Mutating a minibinder against a Sutterellaceae outer membrane protein chaperone

The target is an outer membrane protein chaperone from Sutterellaceae, or possibly one domain of it.

Target sequence: MKKNVFTKAILAATAAVAIACTSPAYAAPDAAPKIGVVSLERVLHDSAPAKAATEKLQKEFARRKADIDKQAADFKARADAFQKNAPAMSQNQRLNEQRDLAEAERALNREQRAFREELGQRQNEEIQIVIARANQVIQDLARRENYDLIVQDAVYVSPRVDITDKVLKALK

Starting design: SDEEADQALHEAAANVVMEPNPDTVRRVKEILRRVDGDPDRAADLDRQLDGAPDMSDGDLILLRWNINVFLPMARRQRAAR

In silico complex, binder last:
């Protein structure tokens, strides 16, 4: 009795497995292309690497900006004091102070120009680093989830195709 | 052109960082209105610019980042390639 019941159960299980094994076509391939859209602006504003980049730039440049502001304030105070005191100064004193003020102004302008240029260059470098990391994450995501096309910054994006939050999450 | 307006925006943003005052802020806002970008992002930048005279040095550096990453329509087309 147990042999016959066990034998019938094995055959019934075998038939069920055979039916499942003969129907692999039910896992049909995707009929429509899988498209994703990513907002590059959101990546550059909201991603962890973008926030880390801006914090790095703040740390690198905030003290230098403060030092330049102090130099500018000191120059303005010196220039204002000269305007007030010049009538009481000798001609030699006025010429010497005018020369010293001109030198201080040129030095300040040089520092301000260098700051504008160097911060701009460093920001562009950091922006490119964030974009490169995002592109690597997007390519990895496309392979894992079988995207056919991923587009950046479309005019209109429906929530169904918007993968920006997924990309942001994958960016540490 | 959009490229000329974008370059002018980035240069004006550099000036706001150095001298955050009503005149430098006004200049950035004037250029921002000419750049054909995302209107919600432009409105957000406009609000940030209103606060620029009271920002710390660190926040001004962040403001420049936010302006520099503002994507005009022409840059969006190139970035999509």
């Amino acid at each position: 009795m147990k042999k016959n019941v066990f034998t019938k159960a094995i055959l019934a299980a075998t038939a069920a497995v055979a039916i499942a094994c003969t129907s692999p076509a039910y896992a049909a391939p995707d009929a429509a292309p899988k498209i994703g859209v990513v907002s590059l602006e959101r990546v550059l504003h909201d991603s962890a690497p973008a926030k880390a980049a801006t914090e790095k730039l703040q740390k690198e440049f905030a003290r230098r900006k403060a030092d330049i502001d102090k130099q500018a304030a000191d120059f303005k105070a010196r220039a204002d004091a000269f305007q007030k005191n010049a009538p009481a100064m000798s001609q030699n004193q006025r010429l010497n102070e005018q020369r010293d003020l001109a030198e201080a102004e040129r030095a300040l302008n040089r520092e301000q120009r260098a700051f504008r240029e160097e911060l701009g260059q460093r920001q562009n470098e950091e922006i490119q680093i964030v974009i490169a990391r995002a592109n690597q994450v997007i390519q990895d995501l496309a392979r894992r989830e079988n995207y056919d096309l991923i587009v950046q910054d479309a005019v209109y994006v429906s929530p169904r195709v918007d993968i920006t939050d997924k990309v942001l999450k994958a960016l540490k | 052109s959009d490229e000329e307006a974008d370059q002018a925006l980035h240069e004006a943003a550099a000036n706001v960082v150095m001298e955050p005052n009503p005149d430098t802020v006004r200049r950035v806002k004037e250029i921002l209105r000419r750049v054909d970008g995302d209107p919600d992002r432009a409105a957000d930048l406009d609000r940030q610019l209103d606060g620029a005279p009271d920002m710390s040095d660190g926040d001004l550096i962040l403001l420049r980042w936010n302006i520099n990453v503002f994507l005009p329509m022409a840059r969006r087309q190139r970035a999509a390639r």

The binder has 81 residues and rests mainly on its fourth helix, where I61, W65 and V69 lie against a largely helical target surface that includes L44, L57, F61, L119 and I127. The binder's first helix reaches target residues K65, F115 and R116, and its third meets target E41 and H45. Every structure and binding outcome here comes from prediction, not experiment.

Each step mutates one binder residue in the working design, the best so far, and only an improvement is carried forward.

1. Problem: What follows from changing F to L at position 70, in the fourth helix? Solution: The mutation is predicted to be strongly deleterious. F70 only grazes target E41, whereas leucine lies against it, and binder R41 gains a salt bridge there. However, binder L71 loses target L40 and binder R41 loses target H45. The aromatic ring may help hold this region in shape.

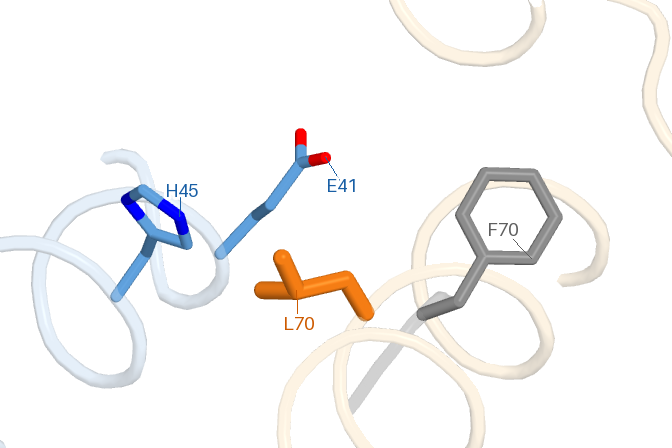
F to L at position 70 near target E41 and H45, with the old side chain gray, the new one orange and target residues blue. Dashes in these pictures mark polar contacts in a single prediction; the description keeps to bonds found in a majority of the models.

2. Problem: How does L to A at position 60, in the same helix, fare? Solution: It is computed to be highly unfavorable, and the binder can no longer be placed reliably. L60 hardly reaches target K65, so its bulk may matter more for supporting the binder's own fold.

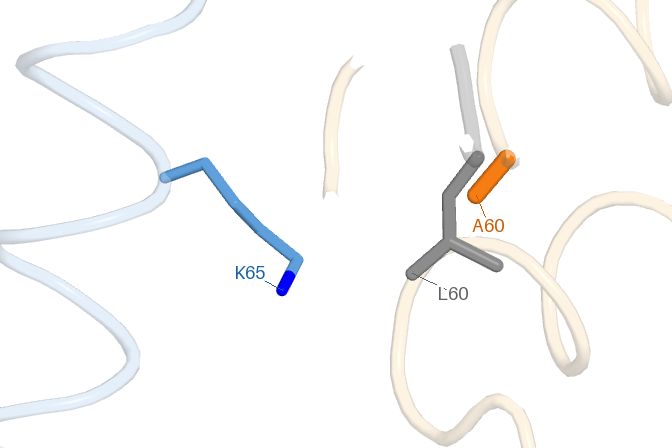
L to A at position 60, beside target K65.

3. Problem: What happens with R to E at position 41, in the third helix? Solution: The change is predicted to be deleterious. Arginine rests against target E41 and H45. Glutamate loses the histidine and brings a negative charge up to target E41, so repulsion is a likely cause.

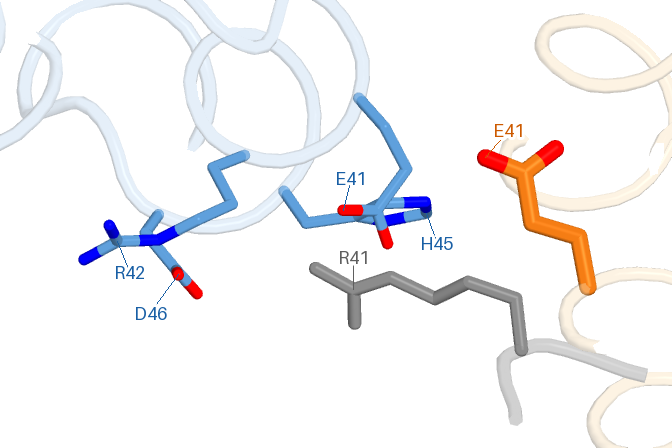
R to E at position 41, with target E41, R42, H45 and D46.

4. Problem: What is the effect of G to N at position 58, in the fourth helix? Solution: A strongly deleterious effect is predicted. The glycine backbone hydrogen-bonds to target Q58, while the asparagine variant has no dependable binding arrangement. Asparagine may fit this close approach poorly, but there are no new contacts to check that against.

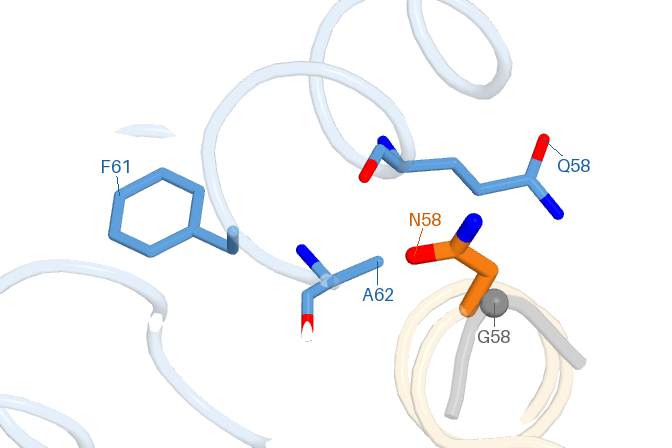
G to N at position 58, overlaid on the earlier design's pose near target Q58, F61 and A62.

5. Problem: How does I to G at position 31, in the second helix, turn out? Solution: It is predicted to be beneficial and joins the working design. Neither residue makes lasting contact with the target. Elsewhere, binder R41 gains a salt bridge to target E41 and binder M73 reaches target L40, while binder V17, M18 and R41 each lose a contact. The effect seems indirect, and these shifts do not clearly explain it.

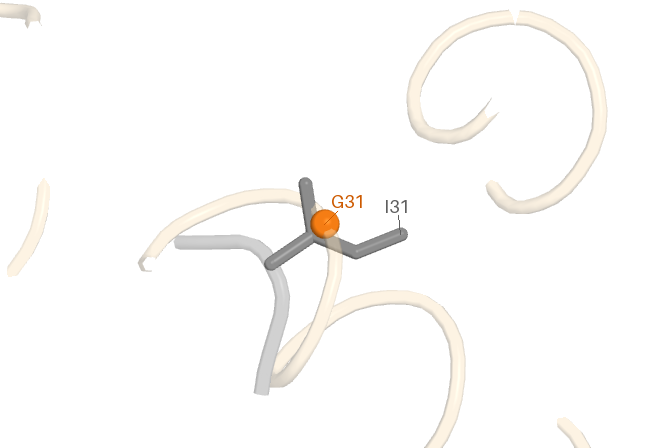
I to G at position 31, with no target residue near enough to draw.

6. Problem: What comes of N to F at position 68, in the fourth helix? Solution: The result is computed to be unfavorable. Asparagine hydrogen-bonds to target Q123, whereas phenylalanine presses against Q123 and I127 without that bond. The added nonpolar contact apparently fails to replace the polar pairing.

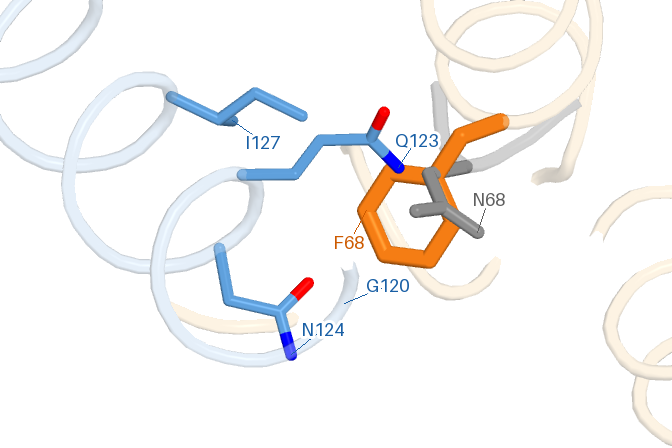
N to F at position 68, among target G120, Q123, N124 and I127.

7. Problem: What does D to N at position 57, in the fourth helix, do? Solution: It is predicted to be deleterious. Aspartate forms a salt bridge with target K65 but lies near the like-charged target D69. Asparagine hydrogen-bonds to both, and binder V69 loses target H45. Keeping the salt bridge seems worth more than relieving the repulsion.

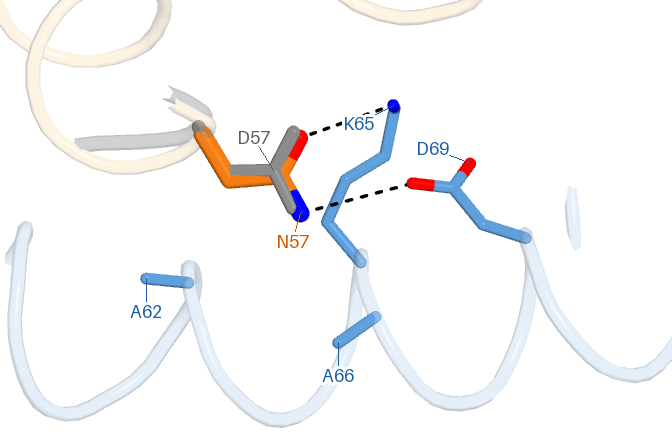
D to N at position 57, with target A62, K65, A66 and D69.

8. Problem: How does R to K at position 41 compare? Solution: The prediction is neutral, so arginine stays. Lysine preserves both the packing and the salt bridge with target E41. Together with step 3, this suggests that charge matters more than the exact side chain.

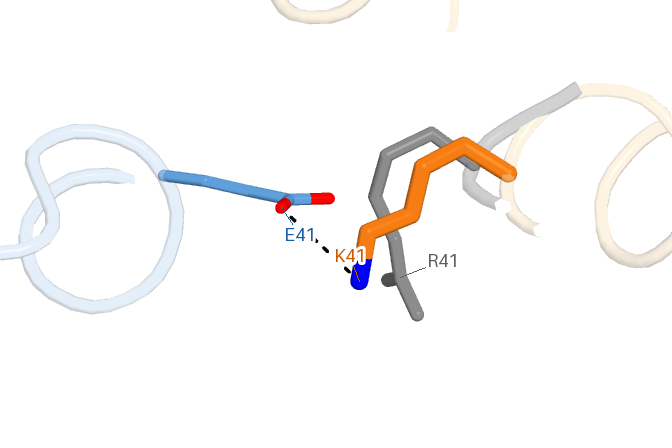
R to K at position 41, facing target E41.

9. Problem: What follows from R to V at position 64, in the fourth helix? Solution: It is predicted to be neutral. Arginine hydrogen-bonds to the backbone of target R116 and lies along L119 and Q123, while valine merely brushes Q123. New contacts may compensate: binder H10, V17 and W65 pick up target G120, L119 and Q123, respectively.

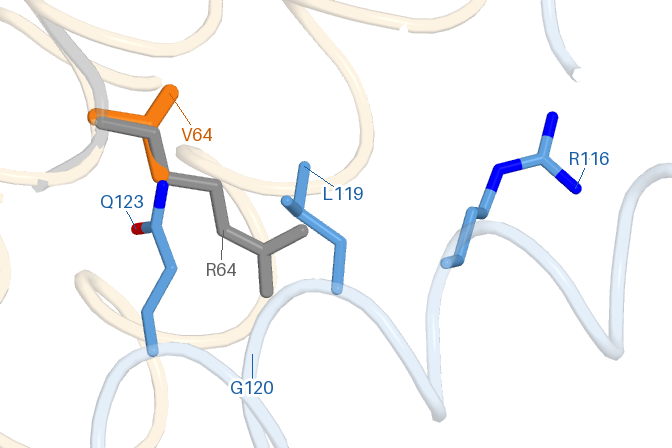
R to V at position 64, near target R116, L119, G120 and Q123.

10. Problem: How does A to V at position 14, in the first helix, fare? Solution: This mutation is computed to be unfavorable. Both residues touch target R116, but with valine, binder M18 loses target K65, binder I61 loses target L119, and binder R64 trades its bond to R116 for one to Q123. The branched side chain may nudge its neighbors out of place.

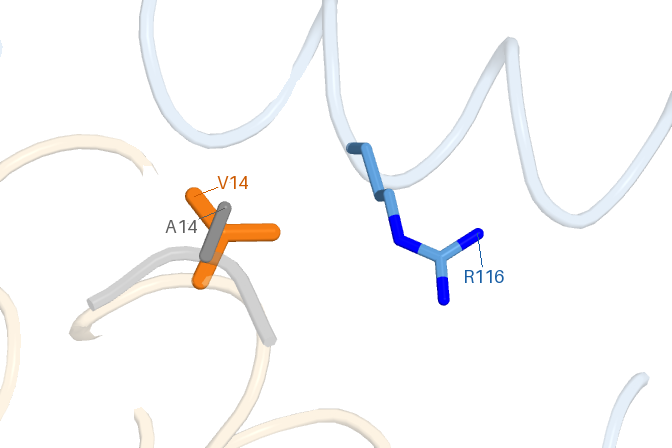
A to V at position 14, against target R116.

11. Problem: What happens with D to L at position 59, in the fourth helix? Solution: It is predicted to be severely deleterious, leaving the binder's placement uncertain. Aspartate has only a glancing contact with target Q58, which cannot explain so large a loss. A bulky nonpolar group may be ill suited near the start of this helix.

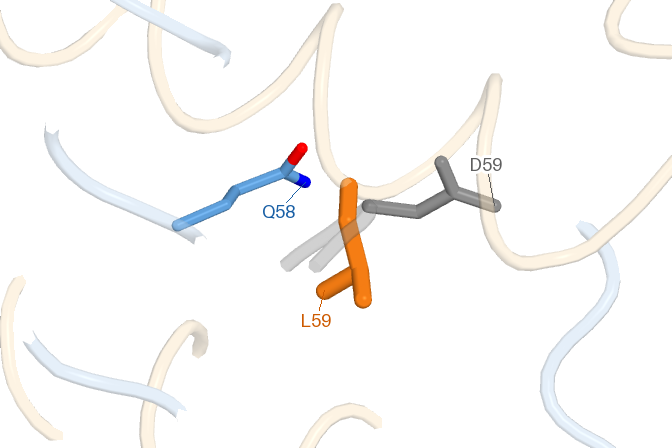
D to L at position 59, near target Q58.

12. Problem: What is the effect of P to F at position 72, in the fourth helix? Solution: The mutation is computed to be favorable and enters the working design. Proline has no consistent target contact, whereas phenylalanine settles against target L44, I127 and I131. Binder R76 also gains target L40, though binder W65 loses target A50. Covering this hydrophobic patch probably helps, and removing proline may steady the helix too.

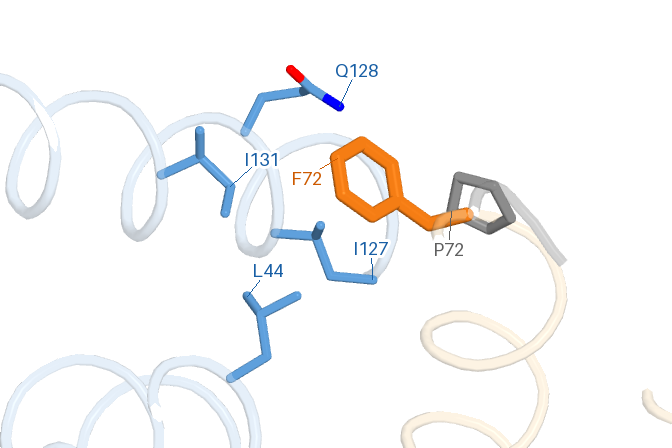
P to F at position 72, with target L44, I127, Q128 and I131.

13. Problem: What comes of N to R at position 66, in the fourth helix? Solution: No real change is predicted. Asparagine both touches and hydrogen-bonds to target H45, while arginine keeps only the packing. That hydrogen bond therefore looks dispensable.

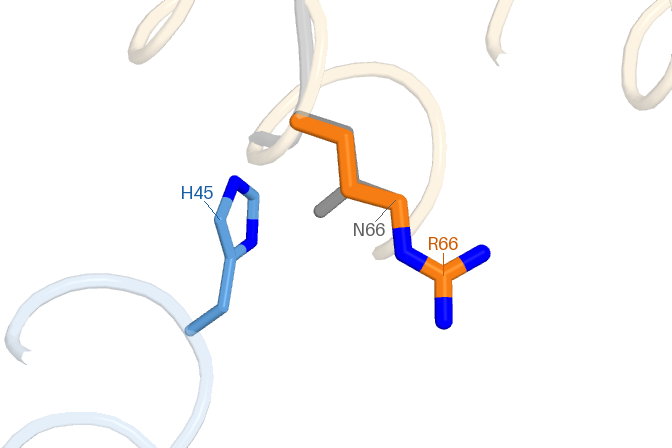
N to R at position 66, beside target H45.

14. Problem: How does W to L at position 65, in the fourth helix, turn out? Solution: A deleterious effect is predicted. Tryptophan hydrogen-bonds to the backbone of target L44 and spans target A53, T54, L57, Q123, E126 and I127. Leucine keeps T54, L57 and Q123 and adds L119, but gives up the rest. It is probably too small for this site, and it lacks the ring NH that can donate a hydrogen bond.

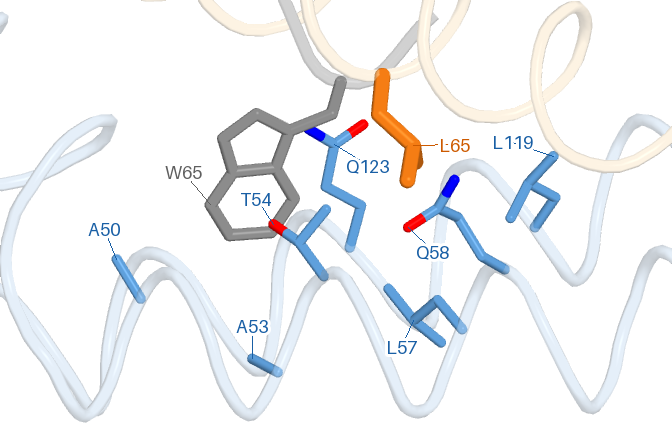
W to L at position 65, among target A53, T54, L57, L119 and Q123.

15. Problem: What does D to T at position 59 do? Solution: It is predicted to be neutral. Like aspartate, threonine just skims target Q58. Set beside step 11, this suggests that a small polar side chain suffices, with or without charge.

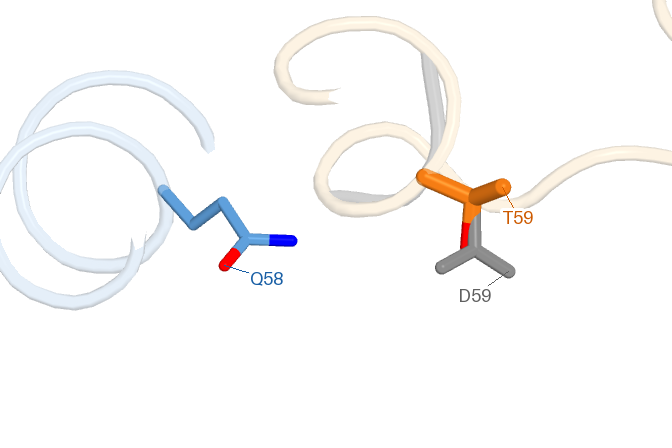
D to T at position 59, near target Q58.

16. Problem: How does G to T at position 58 fare? Solution: The computed outcome is essentially unchanged. Threonine retains the backbone hydrogen bond to target Q58 and adds side-chain contact with it. There is evidently room here, so the loss in step 4 may reflect asparagine's particular shape or chemistry, although the working design has changed since then.

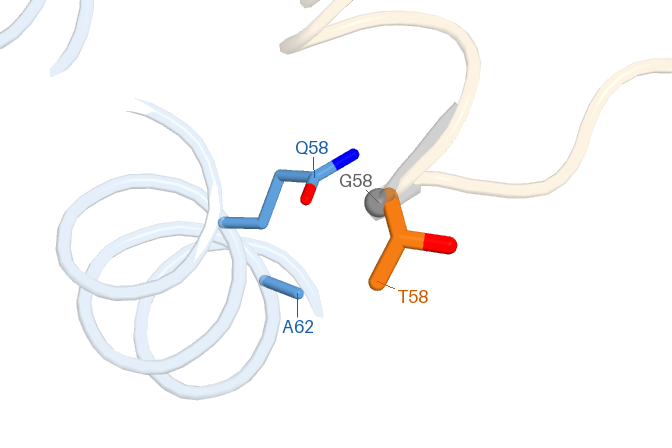
G to T at position 58, with target Q58 and A62.

17. Problem: What follows from L to V at position 62, in the fourth helix? Solution: This is predicted to be neutral. Leucine rests on target T54 and valine on target Q58, while binder I61 and W65 gain target L57 and A50, respectively. The rearrangement seems to be an even trade.

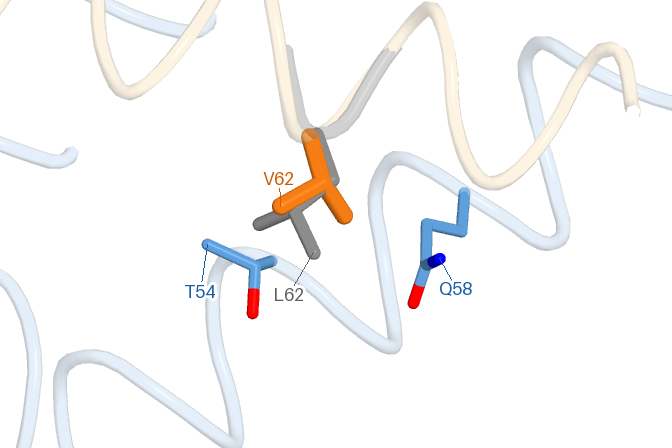
L to V at position 62, near target T54 and Q58.

The best design carries two mutations, I to G at position 31 and P to F at position 72. It is predicted to be far better than the start, with a confidently modelled interface.

Final design: SDEEADQALHEAAANVVMEPNPDTVRRVKEGLRRVDGDPDRAADLDRQLDGAPDMSDGDLILLRWNINVFLFMARRQRAAR

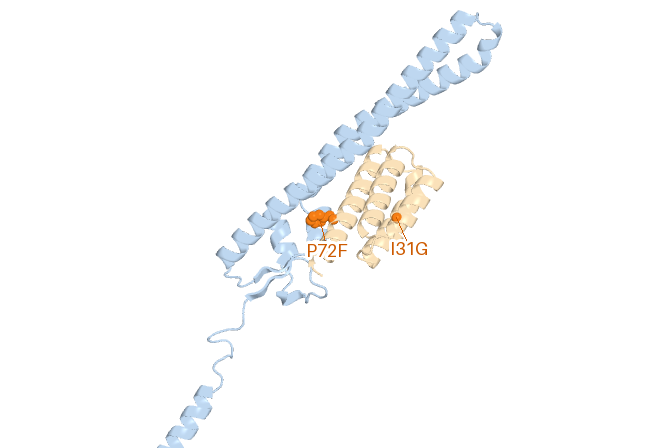
The final complex, with the target pale blue, the binder pale orange and the side chains changed from the start as orange spheres.

The predictions favor a binder whose fourth helix covers the target's hydrophobic surface with large side chains: W65 across target A53, L57 and I127, and F72 on target L44, I127 and I131. Binder I61 and V69 add to this face but were not varied. Around it, the predictions favor a positive charge at binder position 41 for target E41, aspartate at 57 for target K65, and asparagine at 68 for target Q123.

Away from those anchors, the predictions favor alanine at binder position 14, glycine at 31, glycine or threonine at 58, and a small polar residue at 59, while positions 62, 64 and 66 tolerate the substitutions tried. They argue against a negative charge at 41, asparagine at 58, leucine at 59, phenylalanine at 68, and shrinking W65, L60 or F70, even though the last two make little contact with the target.